Q: The target is a zinc finger/thioredoxin putative domain-containing protein from Halobacteriovoraceae.

Target sequence: MSELGVGKEIVTNCSKCSLELAHIIEVMENPTTPLRVKCKTCGSSHKFKVKKAAKAKTTRTRKPRVSSEQKLLNNWEEAMAKAKGETQKYSIKEKFEIGEIVDHPKFGIGVVGKALDANKIEVIFKTSLKVLMHNK

Starting minibinder sequence: SEIARLIIEFVDEFERRYGKEIAEDLKEYLRYRRRRARGNFSRRELRDIAEDFRYIVYEYAEEGGYELMRIVRRIRRLL

A model of the two together, with the target as the first chain:
Amino acid sequence: MSELGVGKEIVTNCSKCSLELAHIIEVMENPTTPLRVKCKTCGSSHKFKVKKAAKAKTTRTRKPRVSSEQKLLNNWEEAMAKAKGETQKYSIKEKFEIGEIVDHPKFGIGVVGKALDANKIEVIFKTSLKVLMHNK
Amino acid sequence: SEIARLIIEFVDEFERRYGKEIAEDLKEYLRYRRRRARGNFSRRELRDIAEDFRYIVYEYAEEGGYELMRIVRRIRRLL
């Protein structure tokens, strides 16, 4: 569970090598984000570049460690572990209860997580959270 | 009627974008509602159907969802 720190290794893209290689952290920008890294392969020191996460770094709480995709998968896995009953084919006309497993022809296997109203359910799929009609 | 034509148009466009299997569920939903209707759909029933269509477009949102929503808006304007 050790976090990043000066002297720790991190795998990131080396600007000079144009490959994802191990680097030694030289300077931290904040407790969780490196500022400068040194490539262990070529020895060059360059700024730590985060492909996409740089846009979301200024949060007021603990920084996210898990991508949005991984959060959804974790959520799905937890829901599947608690789910009960046999997998049922999803249909707009059928009534589903919280905890039941549905097989949607487009979205795949999901678990009913919430009943939003008499005709709407929130279903947890591997890659998405969808609100679907039911009992109509 | 014009609304009936638009409903058919919505279903046809939905099937074109998402395929027959997914569209069959929508068609069965409409057949079921028609069997429960006393004669033709009432204005209230048509409003419910239009709202259901809006929800379906929202959940399937892809590049083509704009065209489906355009049909829904045309239906709603007639109601």

A: However plausible they seem, the structures and binding effects described here are computed predictions, not measurements.

Q: What does Leu26Phe, in the binder's second helix, do?

A: It gives a predicted loss. Leu26 only grazes the target's Ile92, and with phenylalanine there the binder cannot be placed reliably on the target. The ring may be too bulky for this spot. The starting design stays.

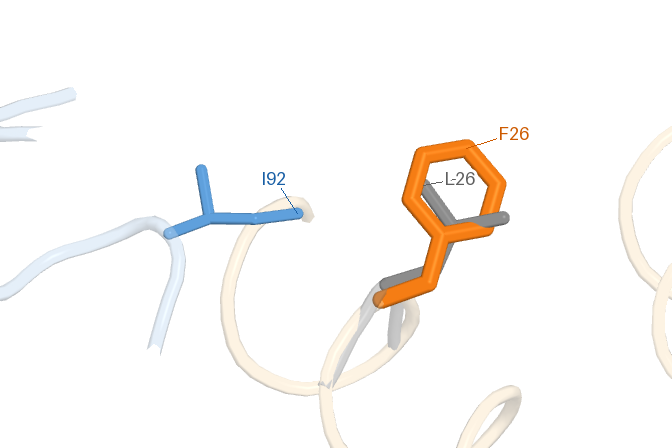
Leu26Phe overlaid on the earlier pose near target Ile92, with the old side chain gray, the new one orange and the target blue. In every panel, a dashed line is a polar contact in that particular model; the discussion ignores those that don't recur across predictions.

Q: What about Asp25Glu and Tyr29Lys together, in the same helix?

A: The pair brings a predicted loss and is dropped. Binder Asp25 hydrogen-bonds to the target's Ser91 and the backbone of Ile92, while binder Tyr29 rests against target Ile92 and Lys136. The candidate has no dependable bound model. A longer acid might misalign those bonds, and lysine might repel Lys136, but the effects cannot be separated.

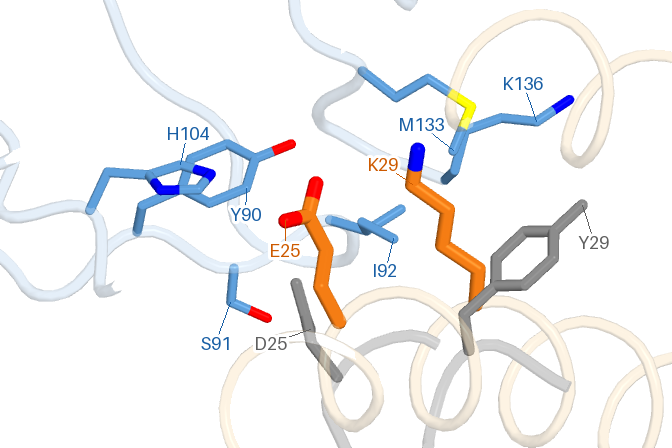
Asp25Glu and Tyr29Lys overlaid on the earlier pose, near target Ser91, Ile92 and Lys136.

Q: And Tyr29Gln by itself?

A: That is also a predicted loss, with the binder's placement uncertain. Glutamine is uncharged, so the likely cost is removing the broad ring that lies against target Ile92 and Lys136. Tyr29 remains.

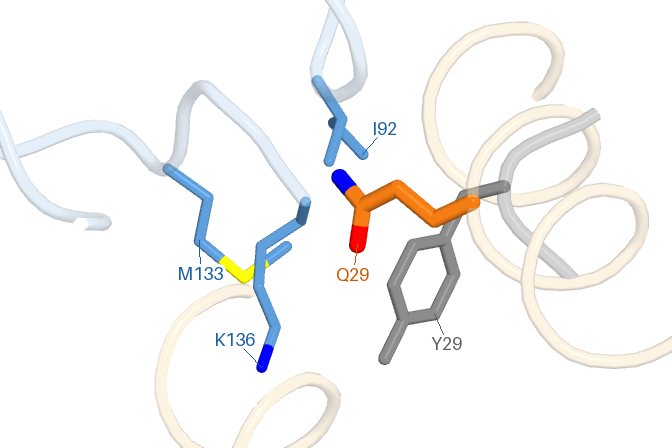
Tyr29Gln overlaid on the earlier pose, with target Ile92, Met133 and Lys136.

Q: How does Tyr55Phe, in the third helix, fare?

A: It yields a predicted gain and becomes the best design so far. Tyrosine touches the target's Lys120 and Val131; phenylalanine keeps those contacts and adds Leu132 and Met133. Shedding the hydroxyl probably lets the ring settle more closely onto the nonpolar parts of these strands.

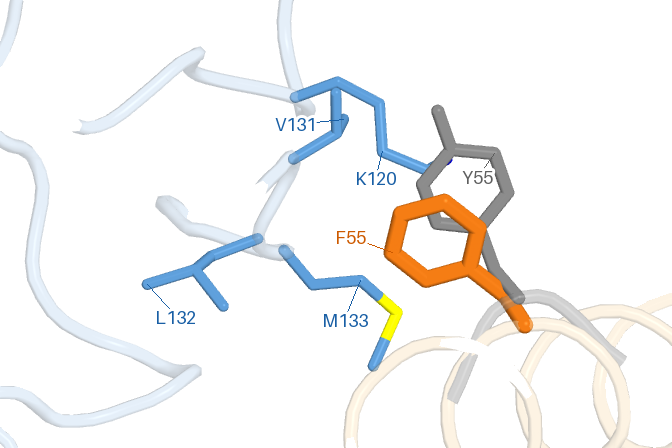
Tyr55Phe beside target Lys120, Val131, Leu132 and Met133.

Q: What happens with Ile22Tyr in the second helix plus Asp52Trp in the third?

A: The predicted loss is large, and neither is kept. Binder Ile22 sits against target Pro105, while binder Asp52 contacts target Met133 and forms a salt bridge with Lys136. No trustworthy bound arrangement emerges for the candidate. Both substitutions add bulk, and tryptophan cannot form the salt bridge, so either could contribute.

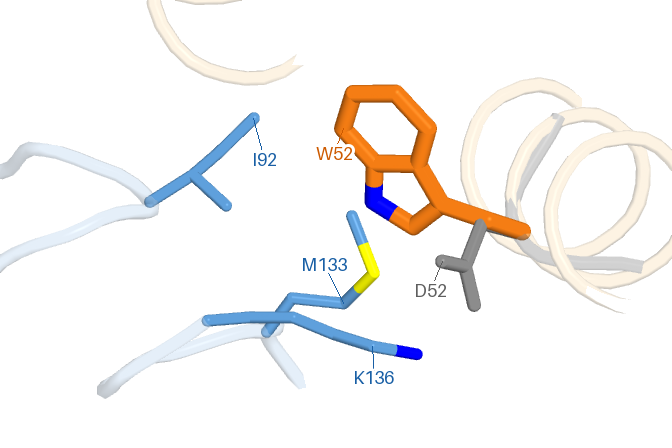
Asp52Trp overlaid on the earlier pose, with target Ile92, Met133 and Lys136.

Q: What comes of Arg44Tyr, in the third helix?

A: A predicted gain, so Tyr44 joins Phe55 in the best design so far. Neither arginine nor tyrosine makes lasting contact with the target here. The binder shifts its position on the target, but the contacts do not explain the gain.

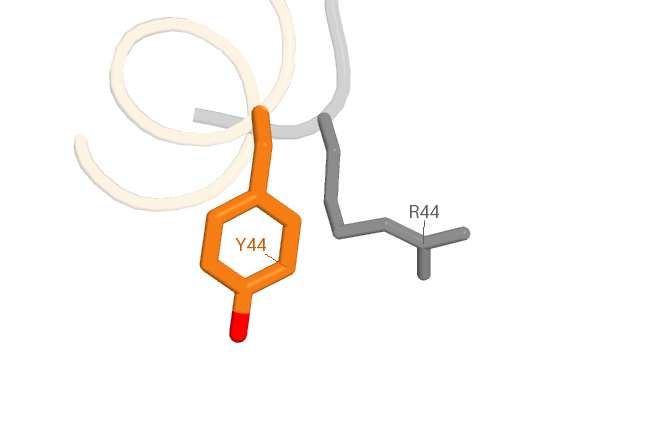
Arg44Tyr, with no target residue near enough to show.

Q: What is the effect of Glu21Gln, in the second helix?

A: Predicted binding is essentially unchanged, and Glu21 stays. Both side chains lie against target Pro105, a contact that apparently needs no charge. Binder Glu28 also gains packing against target Lys93, without evident benefit.

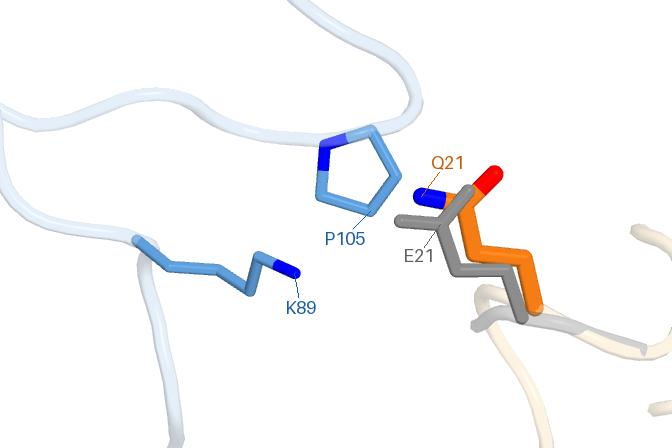
Glu21Gln near target Lys89 and Pro105.

Q: And Tyr58Arg, in the third helix?

A: The prediction is about level, so Tyr58 is retained. Neither residue steadily engages the target. A salt bridge appears elsewhere, between binder Glu21 and target Lys89, but brings no clear advantage.

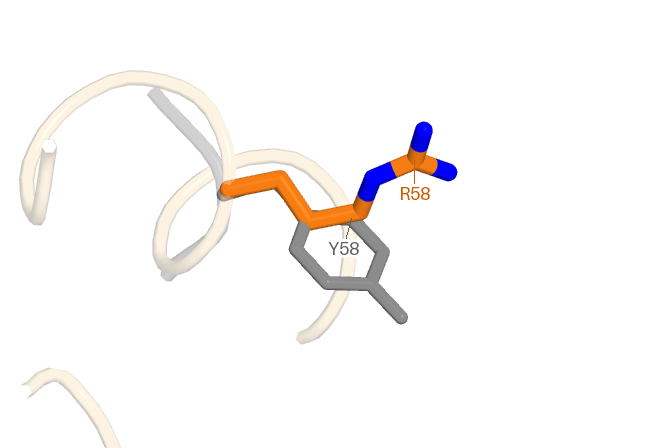
Tyr58Arg, with no target residue close enough to draw.

Q: How about Asp48Gln with Phe55Val, both in the third helix?

A: This candidate suffers a large predicted loss and is set aside. Binder Asp48 forms a salt bridge with target Lys136, which glutamine gives up. Valine at 55 still reaches target Lys120 but loses Val131, Leu132 and Met133. The binder shifts, and a salt bridge from its Glu21 to target Lys89 does not compensate. Both the lost charge pair and the reduced packing plausibly matter, in unknown shares.

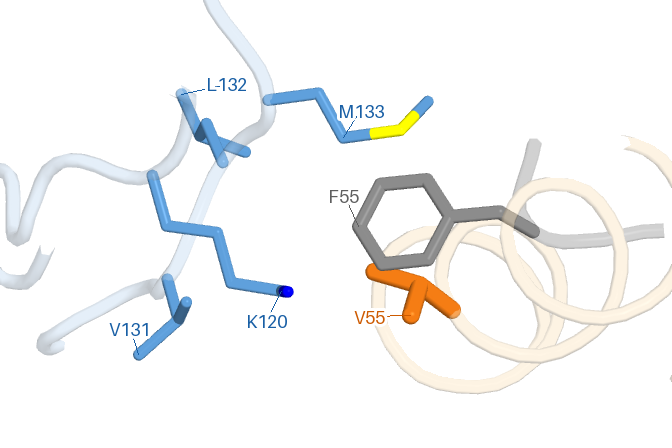
Phe55Val with target Lys120, Val131, Leu132 and Met133.

Q: What does Glu28Asp do in the second helix?

A: It makes little predicted difference, and Glu28 stays. Glutamate forms a salt bridge with target Lys93, which the shorter aspartate hardly reaches. That bridge seems to contribute little, as is common for charge pairs exposed to water.

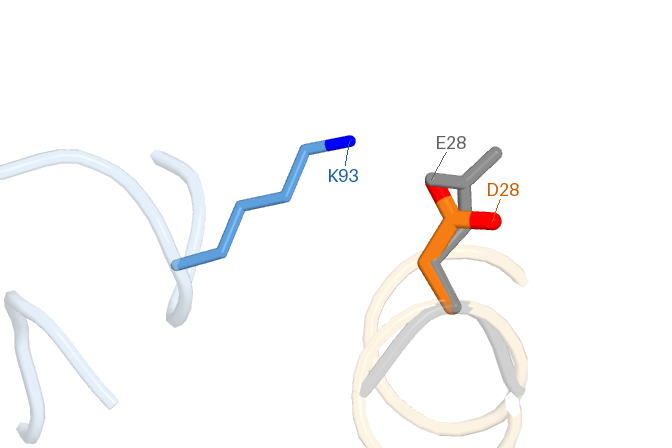
Glu28Asp near target Lys93, with the old binder overlaid on the new pose.

Q: What if Ile22Tyr is made alone?

A: A predicted loss follows, so Ile22 remains. Like isoleucine, tyrosine contacts target Pro105 and Lys106, and it adds a hydrogen bond to the Pro105 backbone. Elsewhere, binder Tyr60 trades its packing against Lys106 for a backbone hydrogen bond, and binder Glu59 loses its bond to the backbone of target Val131. The larger ring seems to unsettle other parts of the interface. The heavier loss with Asp52Trp suggests that tryptophan did harm too, though that candidate lacked Tyr44.

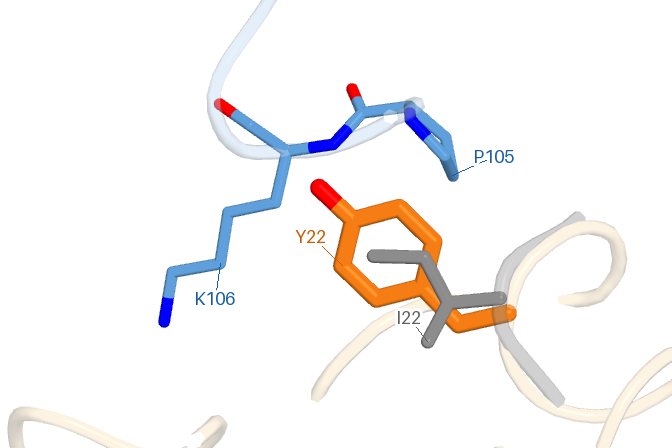
Ile22Tyr beside target Pro105 and Lys106.

Q: How does Tyr60Leu, in the third helix, turn out?

A: It shows neither a predicted gain nor a loss, and Tyr60 is kept. Tyrosine hydrogen-bonds to target His104 and leans on His104 and Lys106, whereas leucine meets Phe107 instead. The new nonpolar contact may offset what is given up.

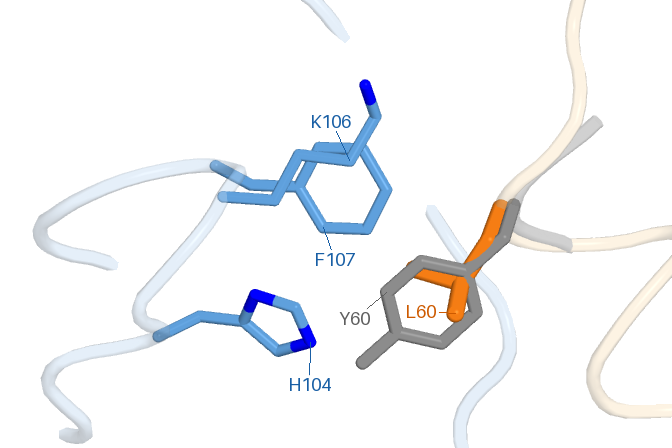
Tyr60Leu among target His104, Lys106 and Phe107.

Q: And Phe55Met?

A: The result is a predicted loss. Methionine holds on to target Lys120 and Met133 but not Val131 or Leu132, and new packing of binder Glu59 against target Lys130 does not make up for it. A flexible chain probably covers these strands less well than the flat ring, so Phe55 stays.

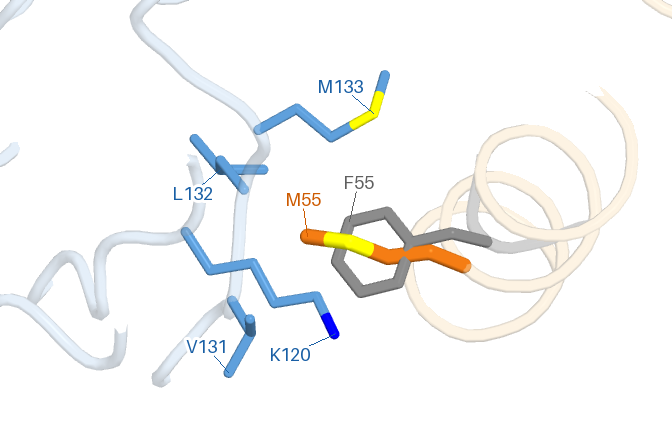
Phe55Met with target Lys120, Val131, Leu132 and Met133.

Q: What about Glu59Val, one turn further along that helix?

A: It produces a predicted gain and is carried into the best design so far. Glutamate touches target Val131 and hydrogen-bonds to its backbone; valine instead sits against Phe107. A nonpolar group on that ring may be worth more than the hydrogen bond, since partly burying a charge means stripping away its water.

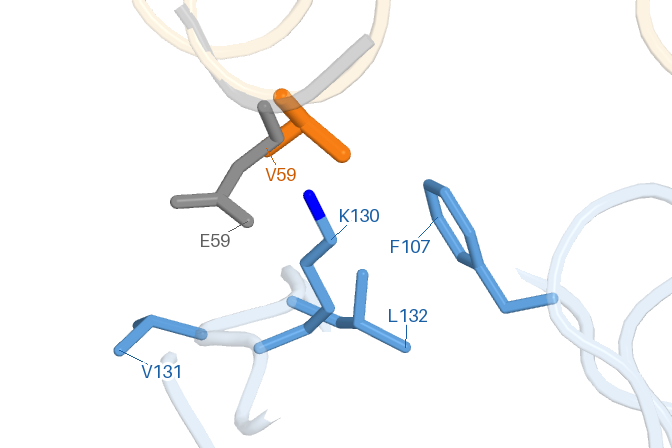
Glu59Val near target Phe107, Lys130, Val131 and Leu132.

Q: Where does Val59Ile lead?

A: To much the same predicted binding, so Val59 stays. Isoleucine keeps the contact with target Phe107 and extends to Leu132. Either branched nonpolar side chain seems to serve, with no clear reward for the extra reach.

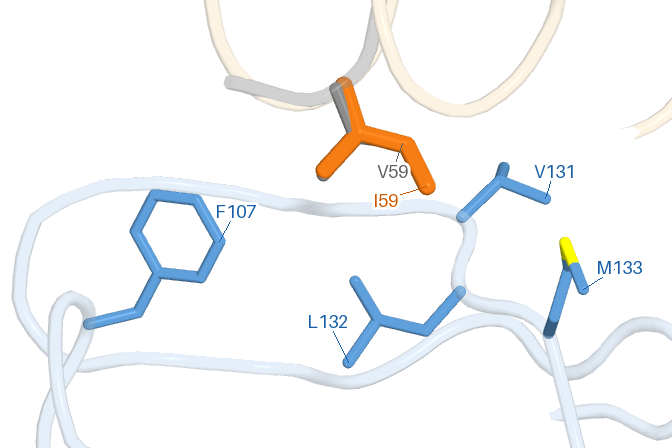
Val59Ile beside target Phe107, Val131, Leu132 and Met133.

Q: What does Glu45Val do, earlier in the third helix?

A: The prediction barely moves, and Glu45 is retained. Neither side chain has a persistent partner on the target, which fits the lack of effect.

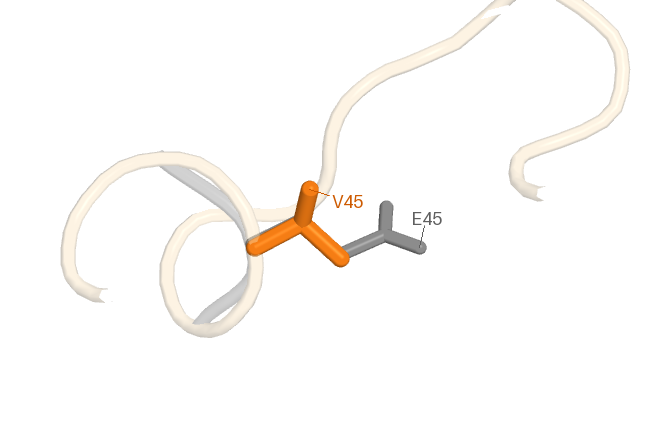
Glu45Val, with no target residue near enough to appear.

Q: How do Phe14Met in the first helix and Ile56Leu in the third fare together?

A: They give a predicted gain, and both enter the best design so far. Position 14 has no steady contact with the target before or after, and Leu56 lies against target Met133 as Ile56 does. Leucine might fit better there, or methionine might adjust the binder's own packing. The contacts do not settle it, and neither substitution can be credited alone.

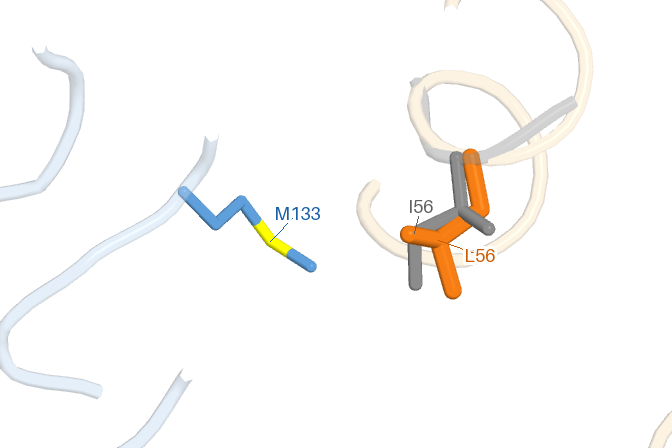
Ile56Leu near target Met133, with the old binder overlaid on the new pose.

Q: What does Leu26Phe do on this background?

A: Again there is a predicted loss, and Leu26 stays. This time the complex can be modelled, and phenylalanine only brushes target Ile92, as leucine does. Binder Asp25 gains a hydrogen bond to target Ser91, so the contacts do not account for the loss. The ring may fit poorly within the binder itself.

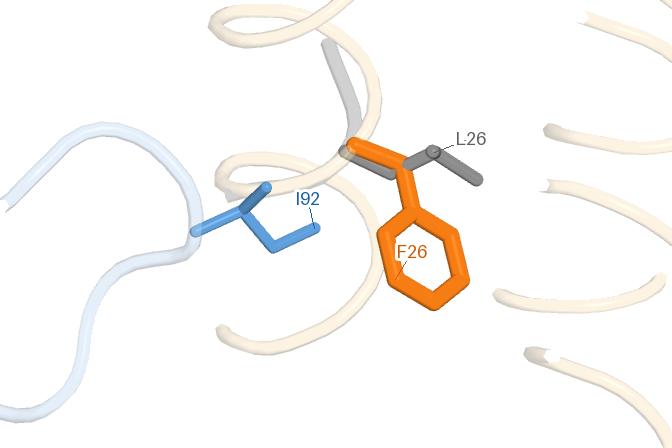
Leu26Phe near target Ile92.

Q: Which design is best overall?

A: The one carrying Phe14Met, Arg44Tyr, Tyr55Phe, Ile56Leu and Glu59Val. It shows a large predicted gain over the start, and its interface is modelled with confidence.

Final sequence: SEIARLIIEFVDEMERRYGKEIAEDLKEYLRYRRRRARGNFSRYELRDIAEDFRFLVYVYAEEGGYELMRIVRRIRRLL

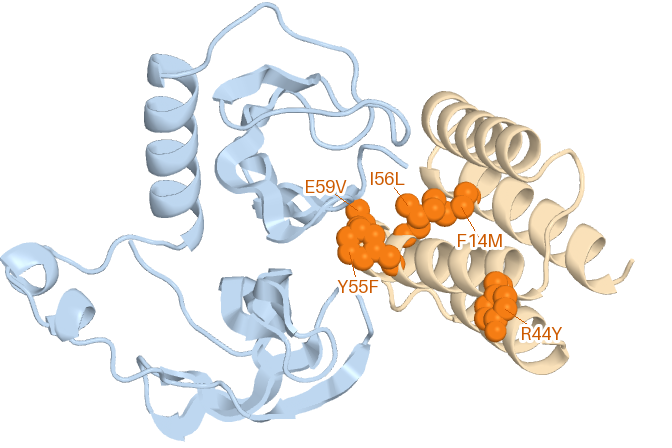
The whole final complex, with the target pale blue, the binder pale orange and the side chains that differ from the start as orange spheres.

Q: What does this target want from a binder?

A: The predictions favor a nonpolar patch on the binder's third helix. Phenylalanine at 55 spans target Lys120 and Val131 through Met133, and does better than tyrosine or methionine. Valine or isoleucine at 59 meets target Phe107. Leu56, introduced alongside Met14, lies on target Met133, and position 60 accepts tyrosine or leucine. The acids at 48 and 52 pair with target Lys136 and look worth keeping, though neither is changed alone. Tyr44 is favored without any steady contact.

On the second helix, the predictions favor Ile22 against target Pro105 and the Tyr29 ring against target Ile92 and Lys136, probably along with the short Asp25 bonding to the Ile92 backbone. Binder positions 21 and 28 tolerate conservative changes, and 45 and 58 more drastic ones. The predictions argue against aromatic bulk at 22 or 26, giving up the rings at 29 or 55, and, less certainly, removing the acids that face target Lys136.